# Changing an antibody Fv against an ArsR family regulator

A leucine near the start of a helix, with two glutamates close behind it, gave this site on a bacterial ArsR family transcriptional regulator its mix of oily and acidic surface.

Target sequence: MNDICSTNCKTAQLIAANRKKISRYKNFSKAVVFYKLLGNQTRQKILLILIKSELCVCDIAESINLSVPATSQQLKMLKQAGILVQRNTGKMVYYSFANLEVEGVITSLLSNIIEKI

Starting antibody Fv: VH: DVQLQESGPSLVKPSQTLSLTCSVTGDSVTRIYWSWIRKFPGNRLEYMGYVSDKGDTYYNPSLKSRISITRDTSKNQYYLDLNSVTTEDTATYYCANHRFTYWGQGTLVTVSA VL: DIVLTQSPATLSVTPGNSVSLSCRASQSVDIQLHWYQQKSHESPRLLIKFASFPQSGIPSRFSGSGSGTDFTLSINSVETEDFGMYFCQQVLQKPLTFGGGTKLEIK

The two are predicted to dock like this:
């Protein structure tokens, strides 16, 4: 049983439609993870330097002044969220944006908030 | 390093199916998204569609009933099929990754009786 | 579909001079615009992504600017190797679309 406010009775059809719309979407928890990942300064620095080129883990670590293990942990988080992909070549592990669409969203966000690179 | 190479017939008759192969070396067709683009005589470029890392596809609505993009992960290749072609499908066909940083050298396909 | 209009269609320039190429979108594409160079008998080469970010390995004389509907590719001190076709591409909305191109030729 819901506890609908008595002053809201004329919007019952809108409320039902909104609840149906919400129930059809499966991506809310994925979106929350995405936003939490962007709310971190270290990960923003990583994404910023990857806009221009694919980089190996060692070069990323040196660029952001973190240890390789700490950097690798951050990159794994971004990969698991579907923001980055890795490419292994010999002993080197490289990271880049997963696709055009996610790169575009991230680049636009960073450009509008952190000023132009 | 990543290389893409288009292959297939250079001449196709109207109403037939144009079939092209993109062979990928230095990367995997399952790692990222892969696209087809064509360039008509007169320098007009058209984005045709992609196959995703999971095998899902997107097709330009202008081609939707005629186009199919597929892949073979064991051969590390992906394919373009364009059915019911006309002379207006004469173009140079390119494969590329979906970030457009790597392109094949292109293959000219002429549609002629 | 988002239409991209490139101008001029042809641009004649003496090597050493600087040029600007224009791309105008029929609706805002934010910064979601790429620039390509294509020389005769070659595939397109990505120069600038997302309006202003040079692709790795691109000479510094190439730069891009703009947002929304109006975009510019600038080439400072054109070299003989720069002659060819230049295309813009919007990457915001499917289907992705290209401009009609600008031919850069020797004066």
């Amino acid at each position: 049983m819901n506890d609908i406010c008595s002053t809201n009775c004329k919007t019952a059809q809108l409320i039902a439609a909104n609840r149906k719309k919400i129930s059809r979407y499966k991506n809310f928890s994925k979106a929350v993870v995405f936003y939490k990942l962007l709310g971190n300064q270290t990960r923003q620095k990583i994404l910023l330097i990857l806009i221009k080129s694919e980089l190996c883990v060692c070069d990323i670590a040196e660029s952001i002044n973190l240890s390789v293990p700490a950097t690798s942990q951050q990159l794994k988080m971004l990969k698991q969220a579907g923001i980055l992909v890795q490419r292994n070549t010999g002993k080197m592990v490289y990271y880049s944006f997963a696709n055009l669409e996610v790169e575009g969203v991230i680049t636009s966000l960073l450009s509008n908030i952190i000023e132009k690179i | 390093d990543v290389q893409l190479q288009e292959s297939g017939p250079s001449l196709v008759k109207p109403s037939q199916t144009l079939s092209l192969t993109c062979s990928v070396t230095g990367d995997s067709v399952t790692r990222i998204y892969w696209s087809w683009i064509r360039k008509f005589p007169g320098n007009r470029l058209e984005y045709m569609g992609y196959v995703s890392d999971k095998g899902d596809t997107y097709y330009n609505p202008s081609l939707k009933s005629r186009i199919s993009i597929t892949r073979d992960t064991s051969k590390n290749q992906y394919y373009l099929d364009l059915n019911s072609v006309t002379t207006e499908d004469t173009a140079t066909y390119y494969c590329a990754n979906h970030r457009f940083t790597y392109w094949g050298q292109g293959t000219l396909v002429t549609v002629s009786a | 579909d988002i239409v991209l209009t490139q101008s001029p269609a042809t641009l004649s320039v003496t090597p050493g001079n600087s040029v600007s190429l224009s791309c105008r979108a029929s609706q805002s594409v934010d910064i979601q615009l790429h620039w390509y160079q294509q020389k005769s008998h070659e595939s397109p080469r990505l120069l600038i992504k997302f309006a202003s970010f040079p692709q790795s390995g691109i000479p510094s004389r190439f730069s891009g600017s703009g947002s929304g509907t109006d975009f510019t590719l600038s080439i400072n001190s054109v070299e003989t190797e720069d002659f060819g076709m230049y295309f813009c591409q919007q990457v915001l909305q499917k289907p992705l679309t290209f401009g009609g191109g600008t031919k850069l030729e020797i004066k």

Every structure and every effect on binding described here came from computer prediction, and none was measured. Heavy-chain and light-chain residues carry the prefixes H: and L:, while target residues, such as that leucine, Leu100, carry none. Numbering runs sequentially along each chain and follows no antibody scheme.

## Trial 1: H:p.Gly26Gln / L:p.Asp30Thr / L:p.Pro54Leu

In the starting design, H:Gly26 in CDR-H1 grazed Arg87, L:Asp30 in CDR-L1 hydrogen-bonded to Ser108, and L:Pro54 in CDR-L2 had no lasting contact. Computed binding went up, and the variant became the running best.

L:Thr30 gave up the hydrogen bond, while H:Gln26 and L:Leu54 only brushed Arg87 and Lys52, respectively. Nearby, H:Val2 and H:Asp27 settled against Arg87, and L:Gln55 bonded to the Ile51 backbone. The benefit may therefore have come through repositioned neighbours.

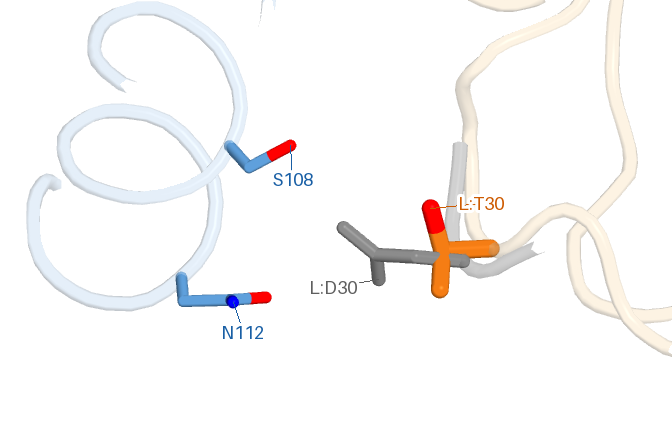
L:p.Asp30Thr near Ser108 and Asn112, with the old side chain gray, the new one orange and target residues blue. Dashes in these pictures mark polar contacts in a single prediction; the description keeps to bonds found in a majority of the models.

## Trial 2: H:p.Arg31Ile / H:p.Arg99Ser / H:p.Phe100Leu

H:Arg31 in CDR-H1 lay against Arg87 despite their shared positive charge. In CDR-H3, H:Arg99 rested on Phe97 and formed a salt bridge with Glu103, while H:Phe100 skimmed Leu100.

The calculation strongly disfavored the variant and found no reliable placement for it. Losing the salt bridge without compensation may have outweighed any relief from charge repulsion.

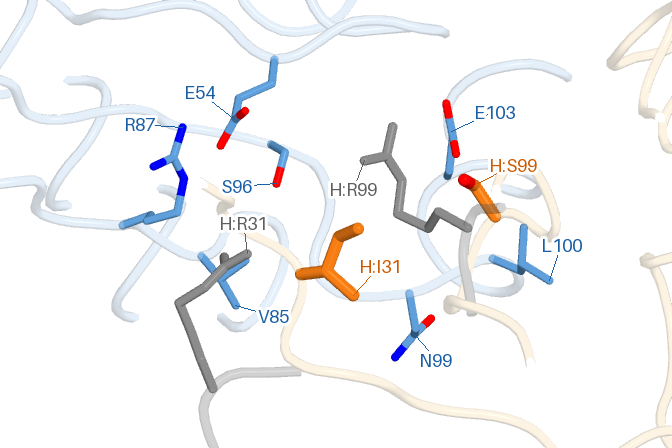
H:p.Arg99Ser and H:p.Arg31Ile, shown with Arg87, Leu100 and Glu103.

## Trial 3: L:p.Ile31Asn / L:p.Gln32Tyr / L:p.Lys49Ile

In CDR-L1, L:Ile31 covered Thr107 and Ser108, and L:Gln32 met Gly104 on the same helix. The framework residue L:Lys49 paired with Glu103 and hydrogen-bonded to the Ile51 backbone. The variant scored far below the running best.

L:Tyr32 added a bond to the Val105 backbone, but L:Asn31 made only glancing contacts. L:Ile49 lay against Ile51 and Lys52 with neither of lysine's polar interactions, and L:Gln55 lost its hold. The new packing probably could not repay these losses.

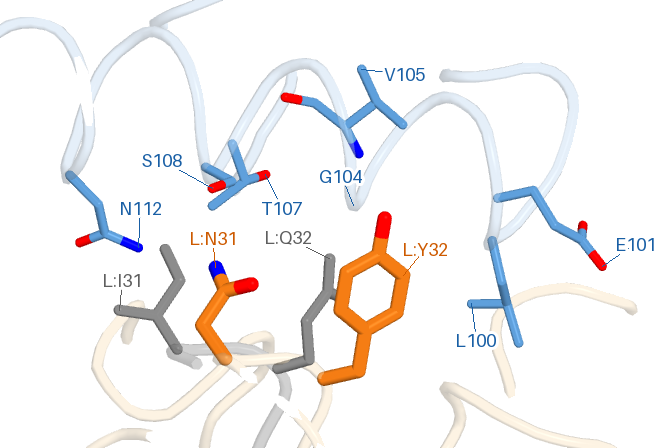
L:p.Gln32Tyr and L:p.Ile31Asn beside Gly104, Val105, Thr107 and Ser108.

## Trial 4: H:p.Arg99Leu / L:p.Lys49Pro / L:p.Leu54Ile

H:Arg99 and L:Lys49 both formed salt bridges with Glu103, while L:Leu54 lightly touched Lys52. The modelled interaction became much weaker, with no dependable binding geometry. Neither replacement could pair with Glu103, and proline may also have distorted the framework.

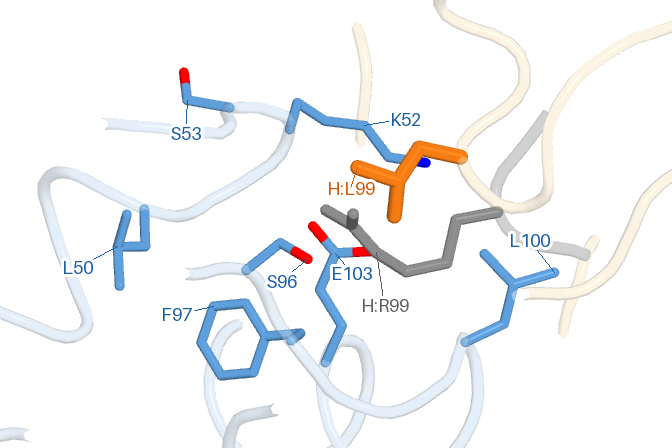
H:p.Arg99Leu among Phe97, Leu100 and Glu103.

## Trial 5: H:p.Asp27Gly / H:p.Arg31Pro / L:p.Phe53Leu

H:Asp27 and H:Arg31 both leaned on Arg87, on a target strand, while L:Phe53 in CDR-L2 spanned Ile51 and Thr107. The variant came out far behind in the prediction, and its contacts were uncertain. Glycine loosens a backbone and proline restricts it, so CDR-H1 may have changed shape. Removing the aromatic ring was another possible cost.

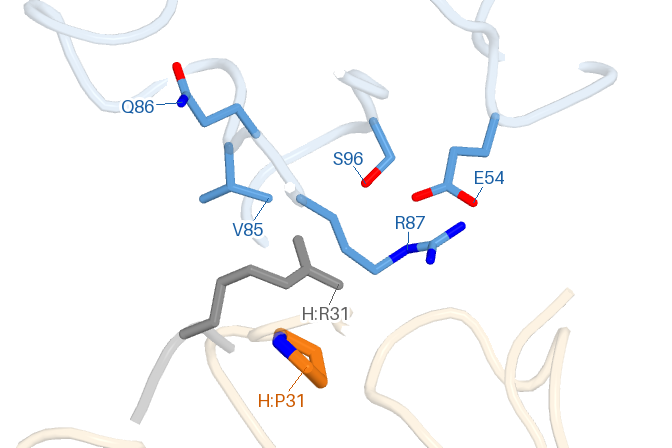
H:p.Arg31Pro laid onto the earlier design's pose, near Val85, Gln86 and Arg87.

## Trial 6: H:p.His98Pro / H:p.Arg99Ile / H:p.Phe100Pro

Within CDR-H3, H:His98 sat against Leu100, H:Arg99 engaged Phe97 and Glu103, and H:Phe100 just reached Leu100. Computed binding fell sharply, and no trustworthy complex emerged. Two prolines so close together probably reshaped the loop, which had also lost its positive charge.

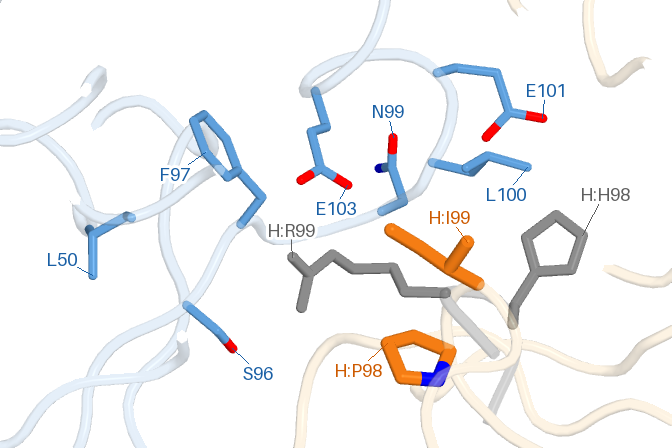
H:p.Arg99Ile and H:p.His98Pro overlaid on the earlier pose, with Phe97, Leu100 and Glu103.

## Trial 7: H:p.Tyr33His / H:p.His98Glu

H:Tyr33 in CDR-H1 grazed Asn99, and H:His98 rested on Leu100. The prediction was about level, so the running best was kept.

H:His33 made no stable contact, but H:Glu98 met Asn99 and hydrogen-bonded to the Leu100 backbone, and H:Arg99 reached Ser96. One set of contacts seems to have replaced another of similar value.

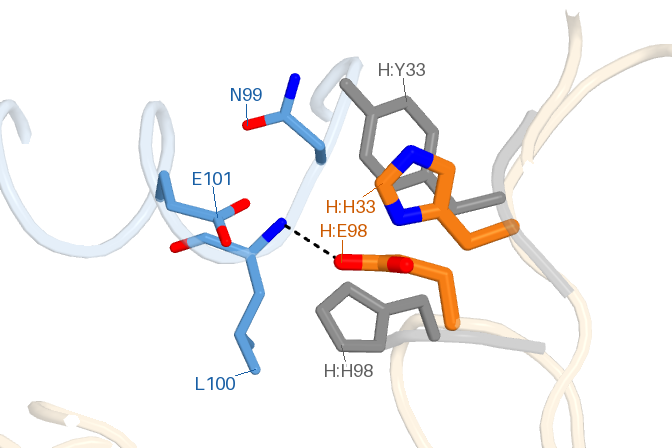
H:p.His98Glu and H:p.Tyr33His beside Asn99, Leu100 and Glu101.

## Trial 8: H:p.Arg31Ser / H:p.Arg99Pro / L:p.Leu54Ile

H:Arg31 had adjoined Arg87, H:Arg99 had contacted Phe97 and Glu103, and L:Leu54 had brushed Lys52. The calculation heavily disfavored this combination and could not place it with confidence. A constrained CDR-H3 and an unreplaced salt bridge were plausible causes.

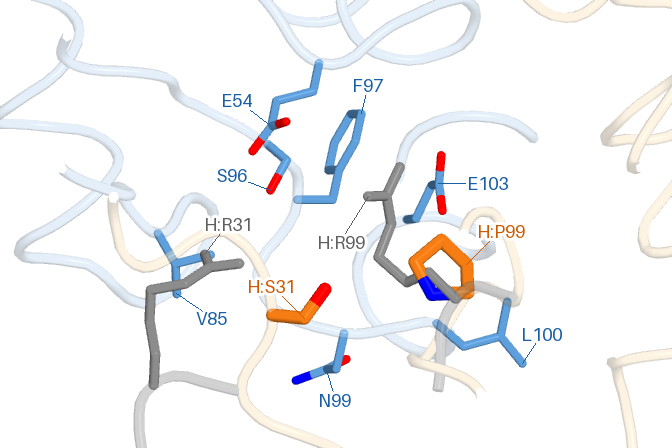
H:p.Arg99Pro and H:p.Arg31Ser superimposed on the earlier pose, near Val85, Phe97 and Glu103.

## Trial 9: L:p.Phe53Leu / L:p.Ser56Gly

Both changes fell in CDR-L2, where L:Phe53 lay across Ile51 and Thr107 and L:Ser56 shared a backbone-to-backbone hydrogen bond with Lys52. The modelled interaction weakened greatly.

L:Gly56 kept the backbone bond. L:Leu53 held Ile51 but exchanged Thr107 for Ile117. L:Ile31 also left Thr107, and L:Gln55 let go of Ile51 and Lys52. A flat ring may span these helices better than a branched side chain, although glycine's flexibility could have contributed.

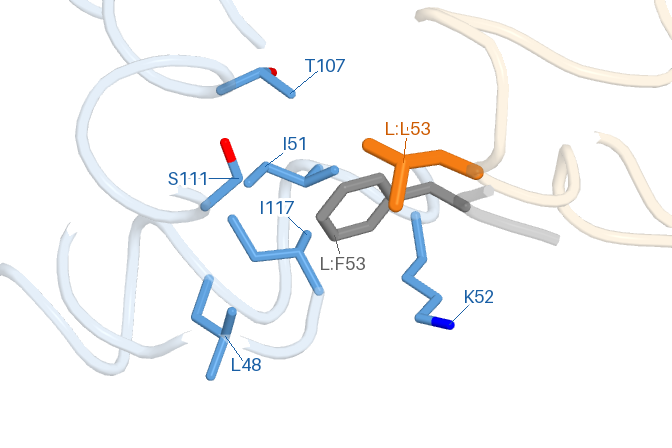
L:p.Phe53Leu among Ile51, Lys52, Thr107 and Ile117.

## Trial 10: H:p.Arg99Phe / L:p.Ile31Leu

An aromatic ring replaced H:Arg99, the partner of Phe97 and Glu103, and an isomer replaced L:Ile31, which covered Thr107 and Ser108. The variant scored far below the running best, leaving its geometry unresolved. Phenylalanine could not offset Glu103's charge, and leucine's different branching may have fitted the helix less well.

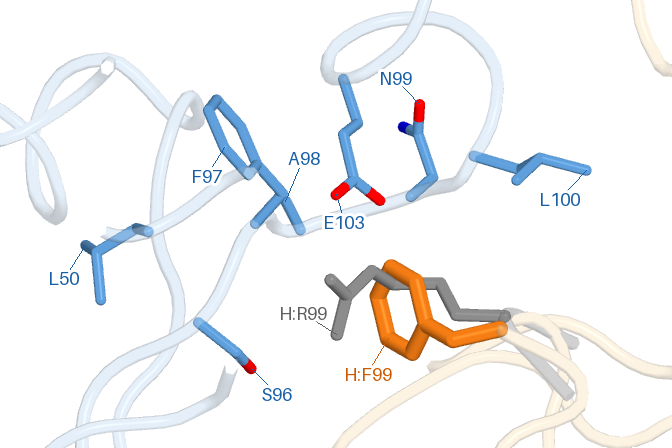
H:p.Arg99Phe near Phe97, Asn99 and Glu103.

## Trial 11: H:p.Arg31His / H:p.Arg99Lys / H:p.Tyr102Ser

H:Arg31 bordered Arg87, H:Arg99 bridged to Glu103, and H:Tyr102 in CDR-H3 skimmed Glu54. Computed binding dropped steeply, and no credible arrangement was found. Lysine preserved the charge at H:99, so charge there was apparently not enough in this combination. The contacts did not reveal which change was responsible.

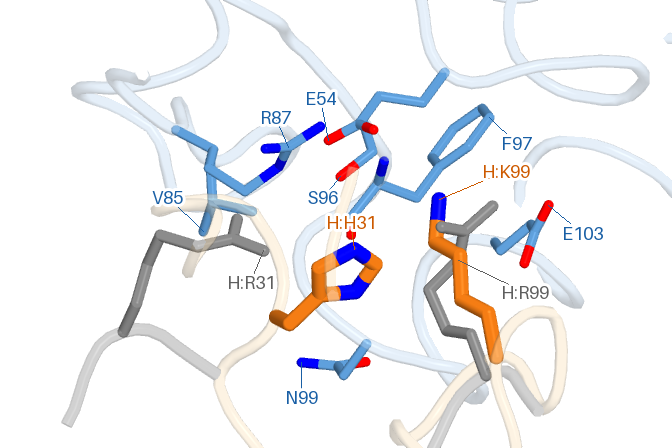
H:p.Arg99Lys and H:p.Arg31His placed on the earlier pose, with Glu54, Arg87 and Glu103.

## Trial 12: L:p.Gln32His / L:p.His34Tyr

In CDR-L1, L:Gln32 lay on Gly104, while L:His34 scarcely reached Leu100. This pair came out ahead in the prediction and was carried forward in the new running best.

L:Tyr34 now pressed against Leu100. L:His32 only grazed Gly104 and Ser108, and L:Lys49 lost its bond to the Ile51 backbone. Better coverage of the hydrophobic leucine by a larger ring was the likeliest explanation, though neither change was tested alone.

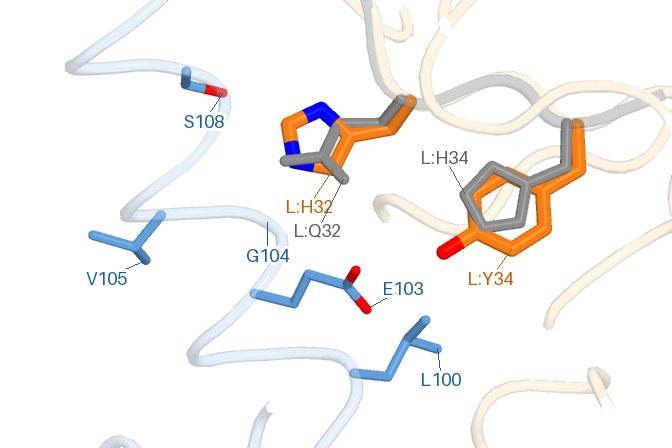
L:p.Gln32His and L:p.His34Tyr beside Leu100, Gly104 and Ser108.

## Trial 13: H:p.Ile32Phe / L:p.Phe50Val / L:p.Phe53Tyr

H:Ile32 in CDR-H1 lightly touched Val85 and Ala98. In CDR-L2, L:Phe50 covered Glu103, Gly104 and Thr107, next to L:Phe53 on Ile51 and Thr107. The variant was strongly disfavored by the calculation.

Its placement was unreliable. Glycine leaves room for a ring to lie close to a helix, and valine probably could not fill that space over Gly104. Added bulk at H:32 or the hydroxyl at L:53 may also have interfered.

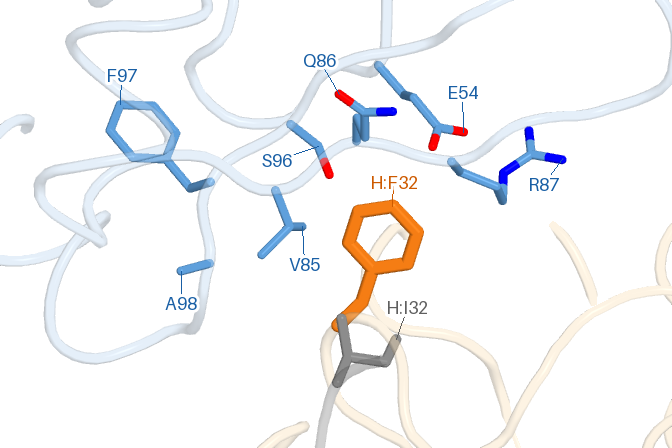
H:p.Ile32Phe near Val85, Arg87 and Ala98.

## Trial 14: H:p.Arg31His / L:p.Ser56Leu

H:Arg31 still sat against the like-charged Arg87, and L:Ser56 bonded to Lys52 through their backbones. Computed binding was essentially unchanged, and the changes were not kept.

H:His31 contacted Val85 and Arg87 and bonded to the Gln86 backbone. L:Leu56 retained the Lys52 bond and met Ser53, while H:Tyr102 bonded to Glu54. Both positions thus appeared tolerant, but why the extra contacts brought no gain was unclear.

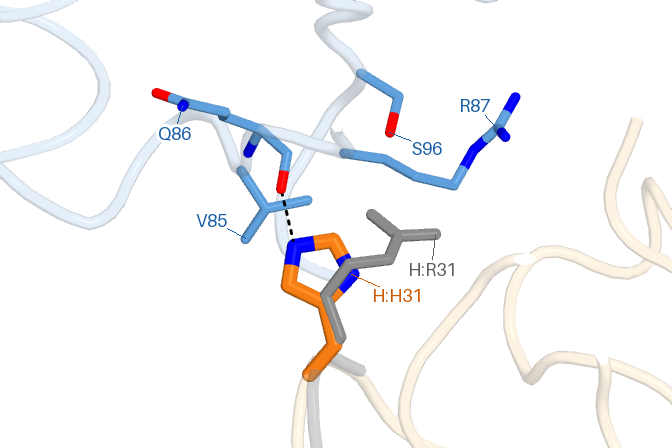
H:p.Arg31His with Val85, Gln86, Arg87 and Ser96.

## Trial 15: H:p.Asp27Glu / L:p.Phe53Tyr / L:p.Gln55Glu

H:Asp27 leaned on Arg87, L:Phe53 lay on Ile51 and Thr107, and L:Gln55 brushed Ile51 and Lys52. The variant fell far behind in the prediction, with no well-defined complex. Tyrosine's hydroxyl may have suited the largely nonpolar patch poorly, and glutamate added negative charge facing an already acidic site.

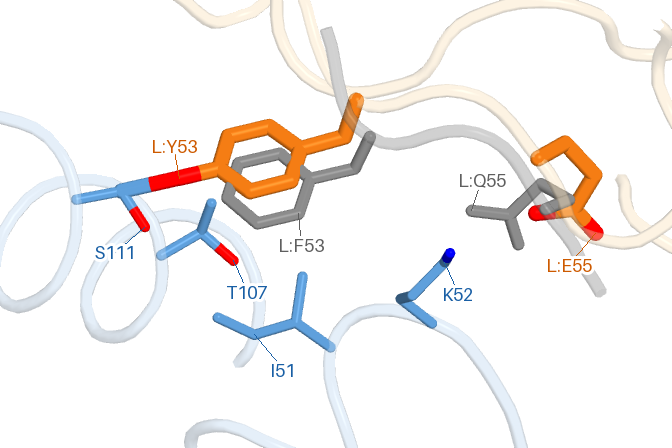
L:p.Phe53Tyr and L:p.Gln55Glu near Ile51, Lys52, Thr107 and Ser111.

## Trial 16: H:p.Tyr33Arg / H:p.Arg99Ser / L:p.Leu54Lys

H:Tyr33 now had no persistent contact, H:Arg99 rested on Phe97 and Asn99 while pairing with Glu103, and L:Leu54 grazed Lys52. The modelled interaction became stronger, making this the running best.

H:Arg33 formed a salt bridge with Glu101, H:Ser99 had no lasting contact, and L:Lys54 still only brushed Lys52. H:His98 left Leu100 and bonded to the Phe97 backbone, while H:Phe100 settled onto Leu100. The same serine had accompanied a large loss in trial 2. Here the new salt bridge and the retained H:Phe100 may have made H:Arg99 dispensable.

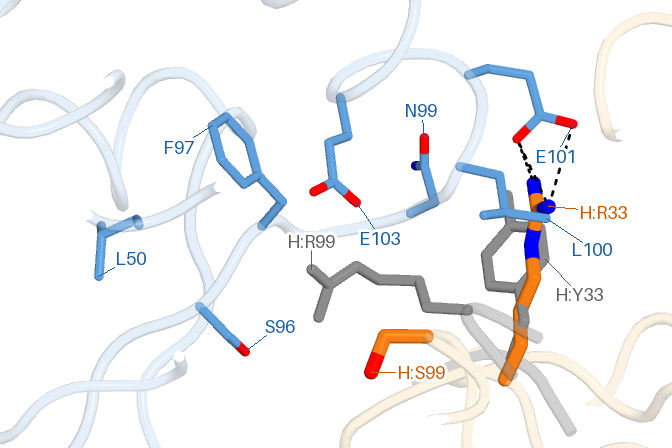
H:p.Arg99Ser and H:p.Tyr33Arg with Phe97, Leu100, Glu101 and Glu103.

## The resulting design

The trial 16 design was the overall best, combining the changes from trials 1, 12 and 16. It came out far ahead of the start in the prediction, with a confidently modelled interface.

Final sequence: VH: DVQLQESGPSLVKPSQTLSLTCSVTQDSVTRIRWSWIRKFPGNRLEYMGYVSDKGDTYYNPSLKSRISITRDTSKNQYYLDLNSVTTEDTATYYCANHSFTYWGQGTLVTVSA VL: DIVLTQSPATLSVTPGNSVSLSCRASQSVTIHLYWYQQKSHESPRLLIKFASFKQSGIPSRFSGSGSGTDFTLSINSVETEDFGMYFCQQVLQKPLTFGGGTKLEIK

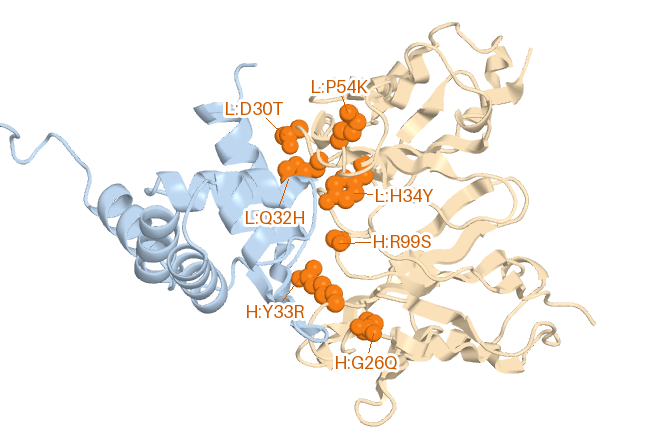
The whole final complex, with the target pale blue, the binder pale orange and side chains that differ from the start as orange spheres.

## What the predictions favored

The predictions favored aromatic cover for the target's helices: L:Tyr34 and H:Phe100 on Leu100, L:Phe50 over Gly104, and L:Phe53 across Ile51 and Thr107, supported by the aliphatic L:Ile31. They also favored a positive partner for each nearby glutamate, H:Arg33 for Glu101 and L:Lys49 for Glu103.

Polar contacts completed the modelled interface. H:His98, L:Gln55 and L:Ser56 bonded to the target's backbone, while H:Asp1 formed a salt bridge with Arg87 and H:Gln26 bonded to Arg87 and Thr89.

Because changes always came in groups, the warnings remain inferences. The calculation disfavored every variant that introduced proline or replaced L:Ile31, L:Lys49, L:Phe50 or L:Phe53, even with a similar side chain. It accepted the removal of H:Arg99 only in a design that gained another salt bridge, which argues against giving up a charge pair on this acidic helix without supplying another.